The sulfur carrier subunit of molybdopterin synthase poses a problem of mixed chemistry. At this site, aromatic and aliphatic side chains lie among charged residues and exposed loop backbone, so a binder must cover greasy surface without stranding polar groups away from water.

Target sequence: MPKVTVRYWAAAKAAAGVAEEPYDADTLADALAAVRARHPGELTRVLQRCSFLVDGDPVGTRAHETVRLAEGGTVEVLPPFAGG

Starting minibinder, 94 residues: GLNDVYKIDPDNMTERSFRIIEAIVKDMERRADRYGLSDDARRGIAYAKGDAKELYKVWKAGPKSRRARYLAIHFVFDYKELIAVVEAEVRARQ

A model of the two together, with the target as the first chain:
């Protein structure tokens, strides 16, 4: 499984308690499931509202299970500023 | 004013773009104090302030990088959304 760095912004960083942390995952869906497992509280709730970049590229509307991760790659977790 | 956000081209960020963002954040902070905006709005402004500083660091390290470009596109959209929230709360309190 690729080793990737998940980076947190704004409310996601506050909820995670760290700016970034490593995960082993083949797809974005697997990485986000692992994030939810490590952080079952507020970060799991925040993730529902987030956009993501994978290796600097927006994920957009692609199904997360189709988004493959590369060894040494990155996932940026981008919640909105406003809750609405 | 807050409409200065529309002067920012997120595909072509400059030092001026970041000065505009800083000024907008300061304006929103002043409005939050003046009008007693909600805790949600205040938290959003605080997040916007922190992310602006971090985005600037990413941009300075690689102004032409894909990471900086797509983060800028994302955040300029989020600033517009936050401004709309702030303006709506100000209107509700006038």

All structures and outcomes here are unverified predictions from a structural model, not measurements. The binder meets the target with its third and fourth helices. Each trial modifies the template, meaning the best design so far, and every substitution is in the binder.

## Trial 1

The Asp51Leu + Asp78Glu + Tyr79Gln mutant should bind the target less avidly than the template. Leu51 still touches target Trp9 and Phe81 but cannot keep the aspartate's hydrogen bond to the target Ala10 backbone. Glu78 gains a backbone hydrogen bond at target Phe81, while Gln79 nearly loses touch with that residue. The losses appear to outweigh the gain, though no substitution can be singled out.

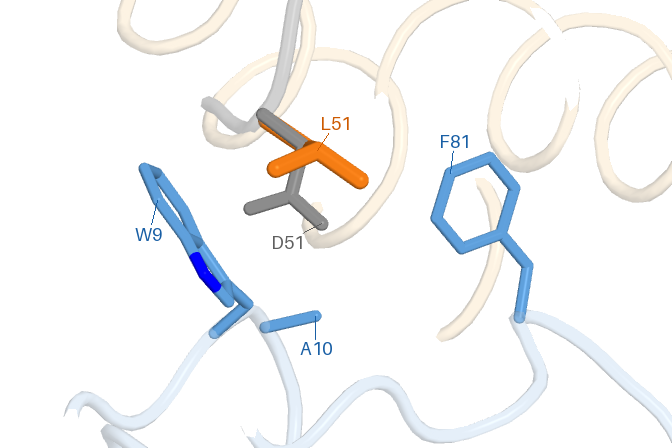
Asp51Leu, with the old side chain gray, the new one orange, and target Trp9, Ala10 and Phe81 blue. In every panel, a dashed line is a polar contact in that particular model; the text goes by what most predictions agree on, which may be fewer bonds.

## Trial 2

In the Gly44Ile + Ala48Leu + Arg67Glu variant, predicted recognition of the target is far poorer. The model finds no reliable placement for the binder. In the template, Gly44 and Ala48 lie by target Phe81, and Arg67 forms a salt bridge with target Glu76. Crowding at the ring and charge repulsion are both plausible causes.

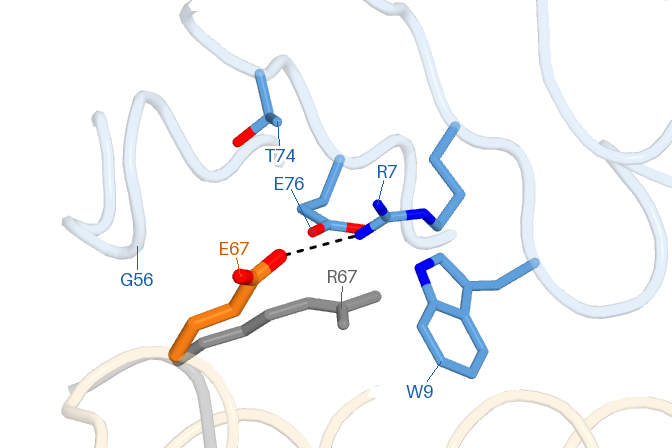
Arg67Glu with target Arg7, Trp9 and Glu76.

## Trial 3

The Leu71Tyr variant is predicted to bind the target far worse. Leu71, on helix 4, nestles among target Trp9, Leu53 and Leu78; with tyrosine, the binding geometry becomes uncertain. This hydrophobic patch probably cannot accommodate a long, rigid ring.

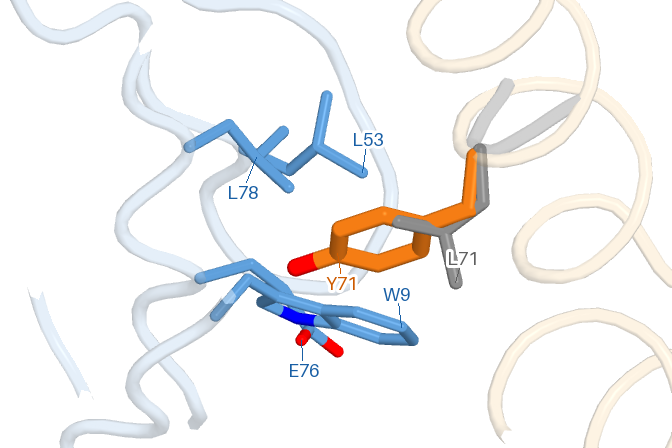
Leu71Tyr laid onto the template's pose, with target Trp9, Leu53, Glu76 and Leu78.

## Trial 4

Incorporating Tyr47Trp is expected to leave affinity about the same. Both rings rest against target Ala10 and Ala11, whose small side chains seem to offer little extra to an indole. The template keeps Tyr47.

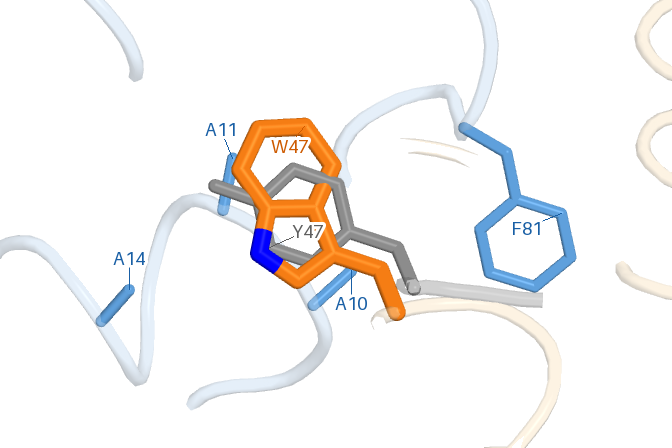
Tyr47Trp beside target Ala10, Ala11, Ala14 and Phe81.

## Trial 5

With Tyr70Asn, the modelled complex seems far more tightly bound. The tyrosine on helix 4 lies against target Leu53 and Pro58, whereas asparagine hydrogen-bonds to the backbone of target Gly56. A compact amide apparently suits this loop better than a bulky ring, by giving exposed backbone a partner. This variant becomes the template.

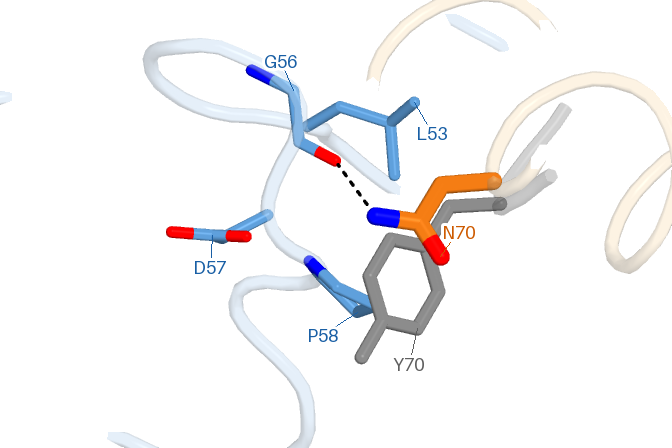
Tyr70Asn with target Leu53, Gly56, Asp57 and Pro58.

## Trial 6

The Asp51Met mutant should bind less avidly than the template. Like leucine, methionine retains contact with target Trp9 and Phe81 but forfeits the Ala10 hydrogen bond. Binder Asp40 also loses its bonds to the backbone of target Gly83 and Gly84. A large nonpolar group may be a poor neighbour for the polar backbone near position 51.

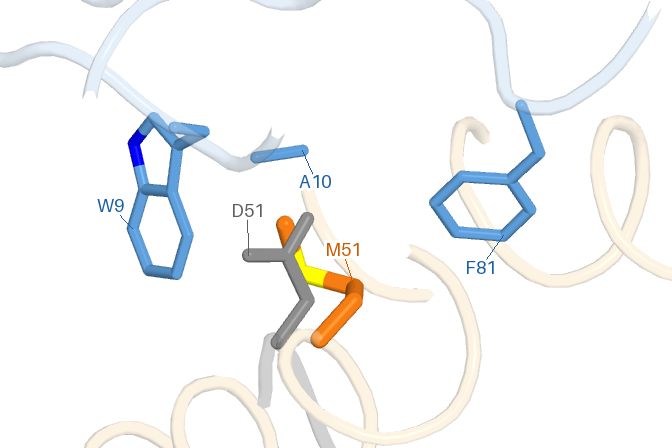
Asp51Met beside target Trp9, Ala10 and Phe81.

## Trial 7

In the Val58Phe variant, predicted recognition is intact but no better. Valine on helix 3 only grazes target Trp9, while phenylalanine reaches both Trp9 and Arg7. Binder Arg67 and Leu71, however, lose contact with target Arg7 and Leu78 respectively, which may cancel the gain. Val58 stays.

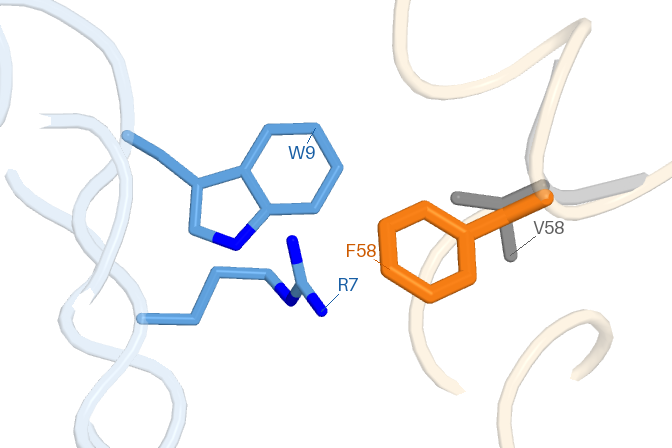
Val58Phe with target Arg7 and Trp9.

## Trial 8

The Asp51Met + Glu54Val + Leu71Phe variant is predicted to bind far worse. All three original residues touch target Trp9, and the variant yields no dependable structure of the complex. Asp51Met alone costs less, so the other changes probably contribute. A ring at 71 is a suspect, given the tyrosine result, but is not isolated here.

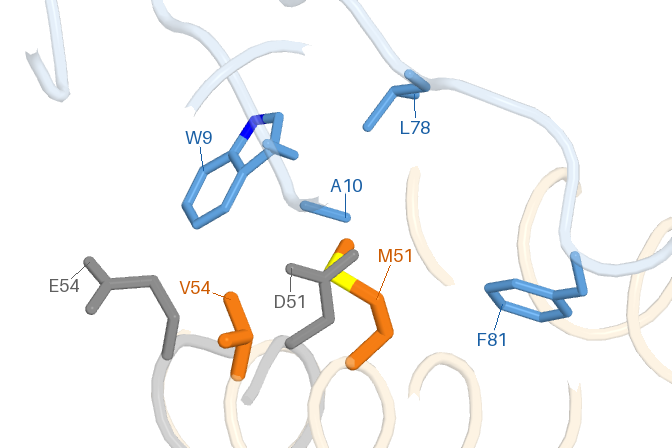
Asp51Met + Glu54Val with target Trp9, Ala10, Leu78 and Phe81.

## Trial 9

Incorporating Asp40Glu is not expected to alter affinity appreciably. Aspartate hydrogen-bonds to the backbone of Gly83 and Gly84 at the target's tail; glutamate holds only Gly83. Bonds to a presumably mobile tail may be worth little. The template is unchanged.

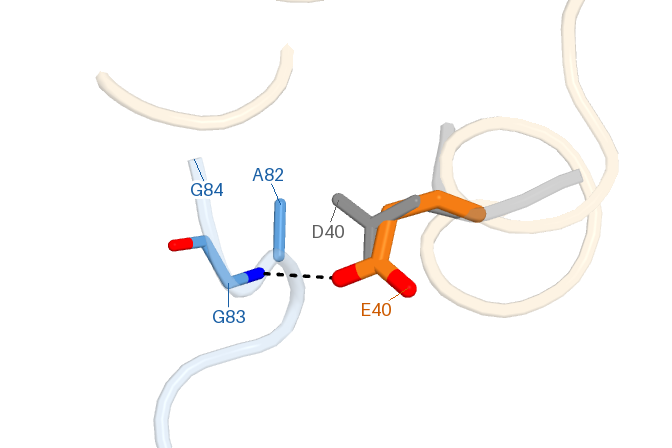
Asp40Glu near target Ala82, Gly83 and Gly84.

## Trial 10

With Gly44Gln, the modelled complex seems more loosely bound. Glycine scarcely reaches target Phe81, while glutamine contacts Phe81 and Ala82. Further contacts appear nearby, but binder Ala48 leaves target Phe81 and binder Asp40 releases the tail. The added bulk seems to shift the target loop into a less favorable fit.

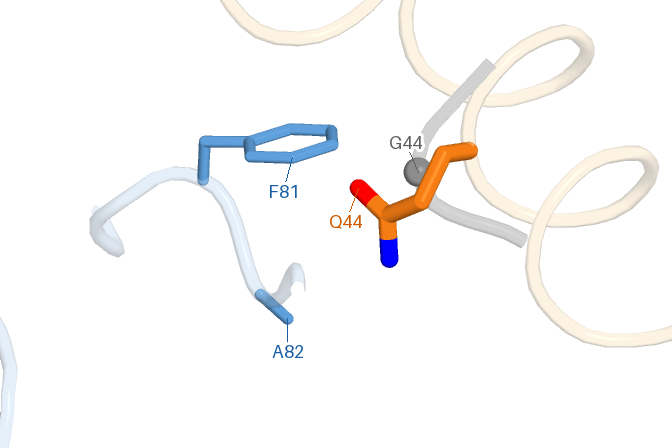
Gly44Gln beside target Phe81 and Ala82.

## Trial 11

The Phe75Gln mutant should bind more avidly than the template. Phenylalanine on helix 4 touches target Trp9, Leu78 and Phe81; glutamine keeps only Phe81, and binder Asp40 loses its bonds to the tail. These contacts do not explain the improvement, although a slimmer side chain might ease crowding. Gln75 is carried forward.

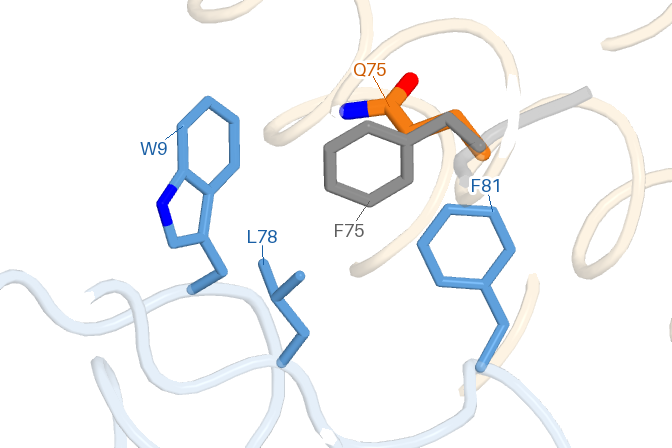
Phe75Gln with target Trp9, Leu78 and Phe81.

## Trial 12

In the Asp51Ser + Glu54Asp + Asp78Ser variant, predicted recognition is better. Binder Ser51 gives up target Trp9 and Ala10, but both new serines touch target Phe81. Asp54 stays against target Trp9 and gains a salt bridge with target Lys13. Elsewhere, binder Val58 settles onto target Trp9, and binder His74 hydrogen-bonds to the target's own Ser51. The new polar pairings may repay the lost Ala10 bond, but credit belongs to the set, and all three substitutions enter the template.

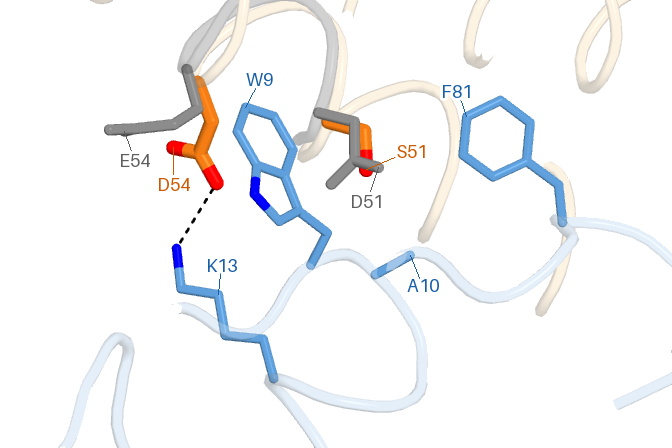
Asp51Ser + Glu54Asp with target Trp9, Ala10, Lys13 and Phe81.

## Trial 13

The Asp54Ser variant is predicted to bind worse. Serine still touches target Trp9 but has no charge to pair with target Lys13. Binder Val58 and Leu71 also lose contact with target Trp9 and Glu76 respectively. This single change suggests that the salt bridge is useful, directly or by positioning helix 3.

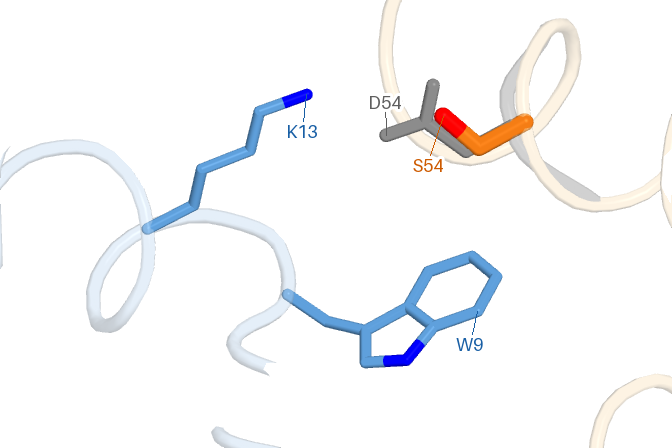
Asp54Ser beside target Trp9 and Lys13.

## Trial 14

Incorporating Leu71Val is expected to have little effect on affinity. Valine keeps target Trp9 and Leu78 but no longer reaches Leu53 or Glu76, and binder His74 loses its bond to target Ser51. The patch appears to tolerate a smaller aliphatic group much more readily than a ring. Leu71 is retained.

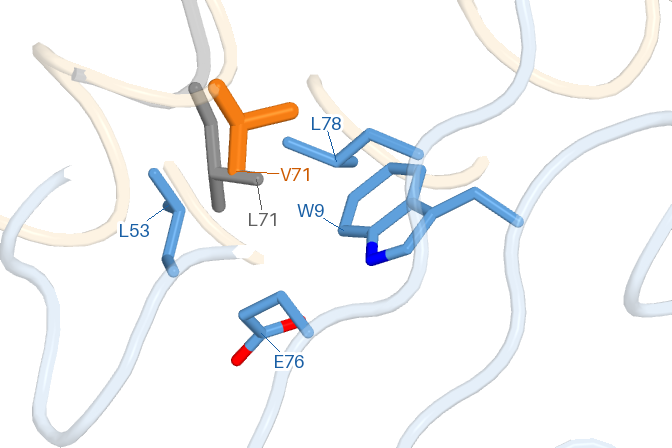
Leu71Val with target Trp9, Leu53, Glu76 and Leu78.

## Trial 15

With Ser78Thr, the modelled complex seems about as tightly bound. Threonine keeps serine's contact with target Phe81 and adds a hydrogen bond to its backbone. Binder Leu71 loses target Glu76, and binder His74 its bond to target Ser51, perhaps offsetting the addition. The template keeps Ser78.

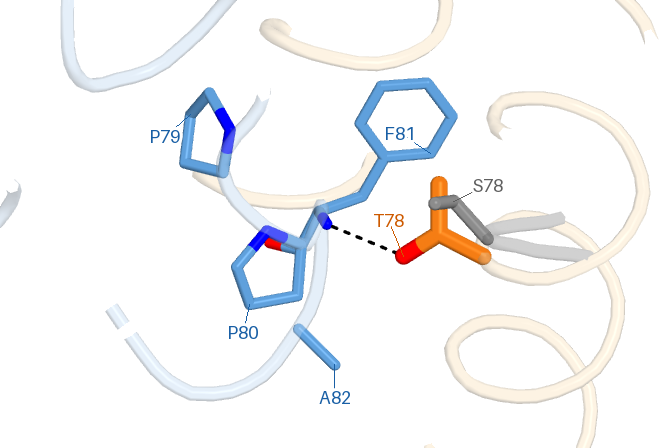
Ser78Thr near target Pro79, Pro80, Phe81 and Ala82.

## Trial 16

The Ser51Asp + Lys53Glu + Asp54Ser mutant should bind much as the template does. Asp51 regains target Trp9 and the Ala10 hydrogen bond, Ser54 loses the salt bridge to target Lys13, and binder His74 bonds to the target Pro79 backbone. Neither residue at binder position 53 makes a lasting target contact. Since Asp54Ser alone is unfavorable, Asp51 plausibly compensates, though Glu53 could also contribute. The template stands.

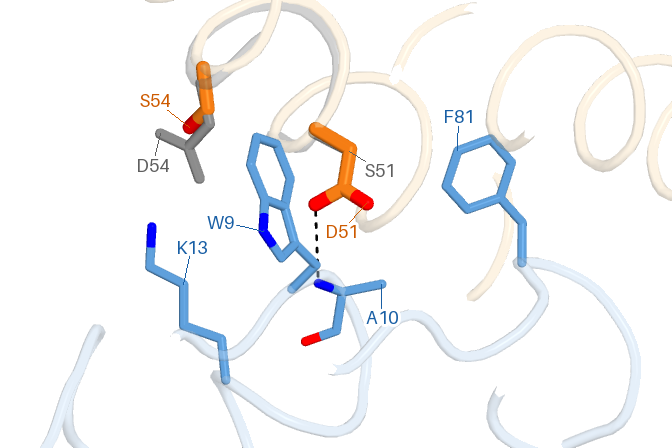
Ser51Asp + Asp54Ser with target Trp9, Ala10, Lys13 and Phe81.

## What the target asks of a binder

The best design comes from trial 12 and carries Asp51Ser + Glu54Asp + Tyr70Asn + Phe75Gln + Asp78Ser. It is predicted to bind far better than the start, with a confidently modelled interface.

Final sequence: GLNDVYKIDPDNMTERSFRIIEAIVKDMERRADRYGLSDDARRGIAYAKGSAKDLYKVWKAGPKSRRARNLAIHQVFSYKELIAVVEAEVRARQ

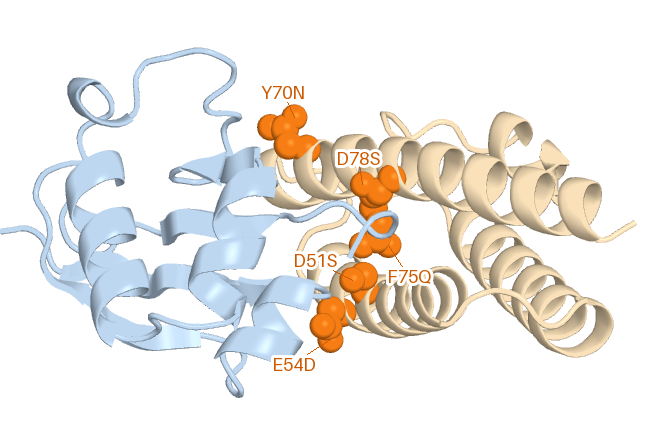
The final complex, with the target pale blue, the binder pale orange, and side chains that differ from the start as orange spheres.

On helix 4, the predictions favor an aliphatic residue at 71, leucine or valine, against target Trp9 and Leu78. Nearby they prefer amides to the starting rings: asparagine at 70, which bonds to the target Gly56 backbone and gives the largest gain, and glutamine at 75. Serine and threonine serve about equally at 78. Binder Ala48, Tyr79 and Leu82 help cover target Phe81, and binder Arg66 and Arg67 pair with target Asp57 and Glu76, although none of these binder positions is tested alone.

On helix 3, the predictions favor an aspartate with a polar partner, either at 54 facing target Lys13 or at 51 facing the target Ala10 backbone. They argue against aromatic rings at 71, large nonpolar residues at 51 and added bulk at 44, while enlarging 47 or 58 brings no benefit. Overall, the modelled site prefers compact hydrophobic packing bordered by short polar side chains that meet its backbone and charges.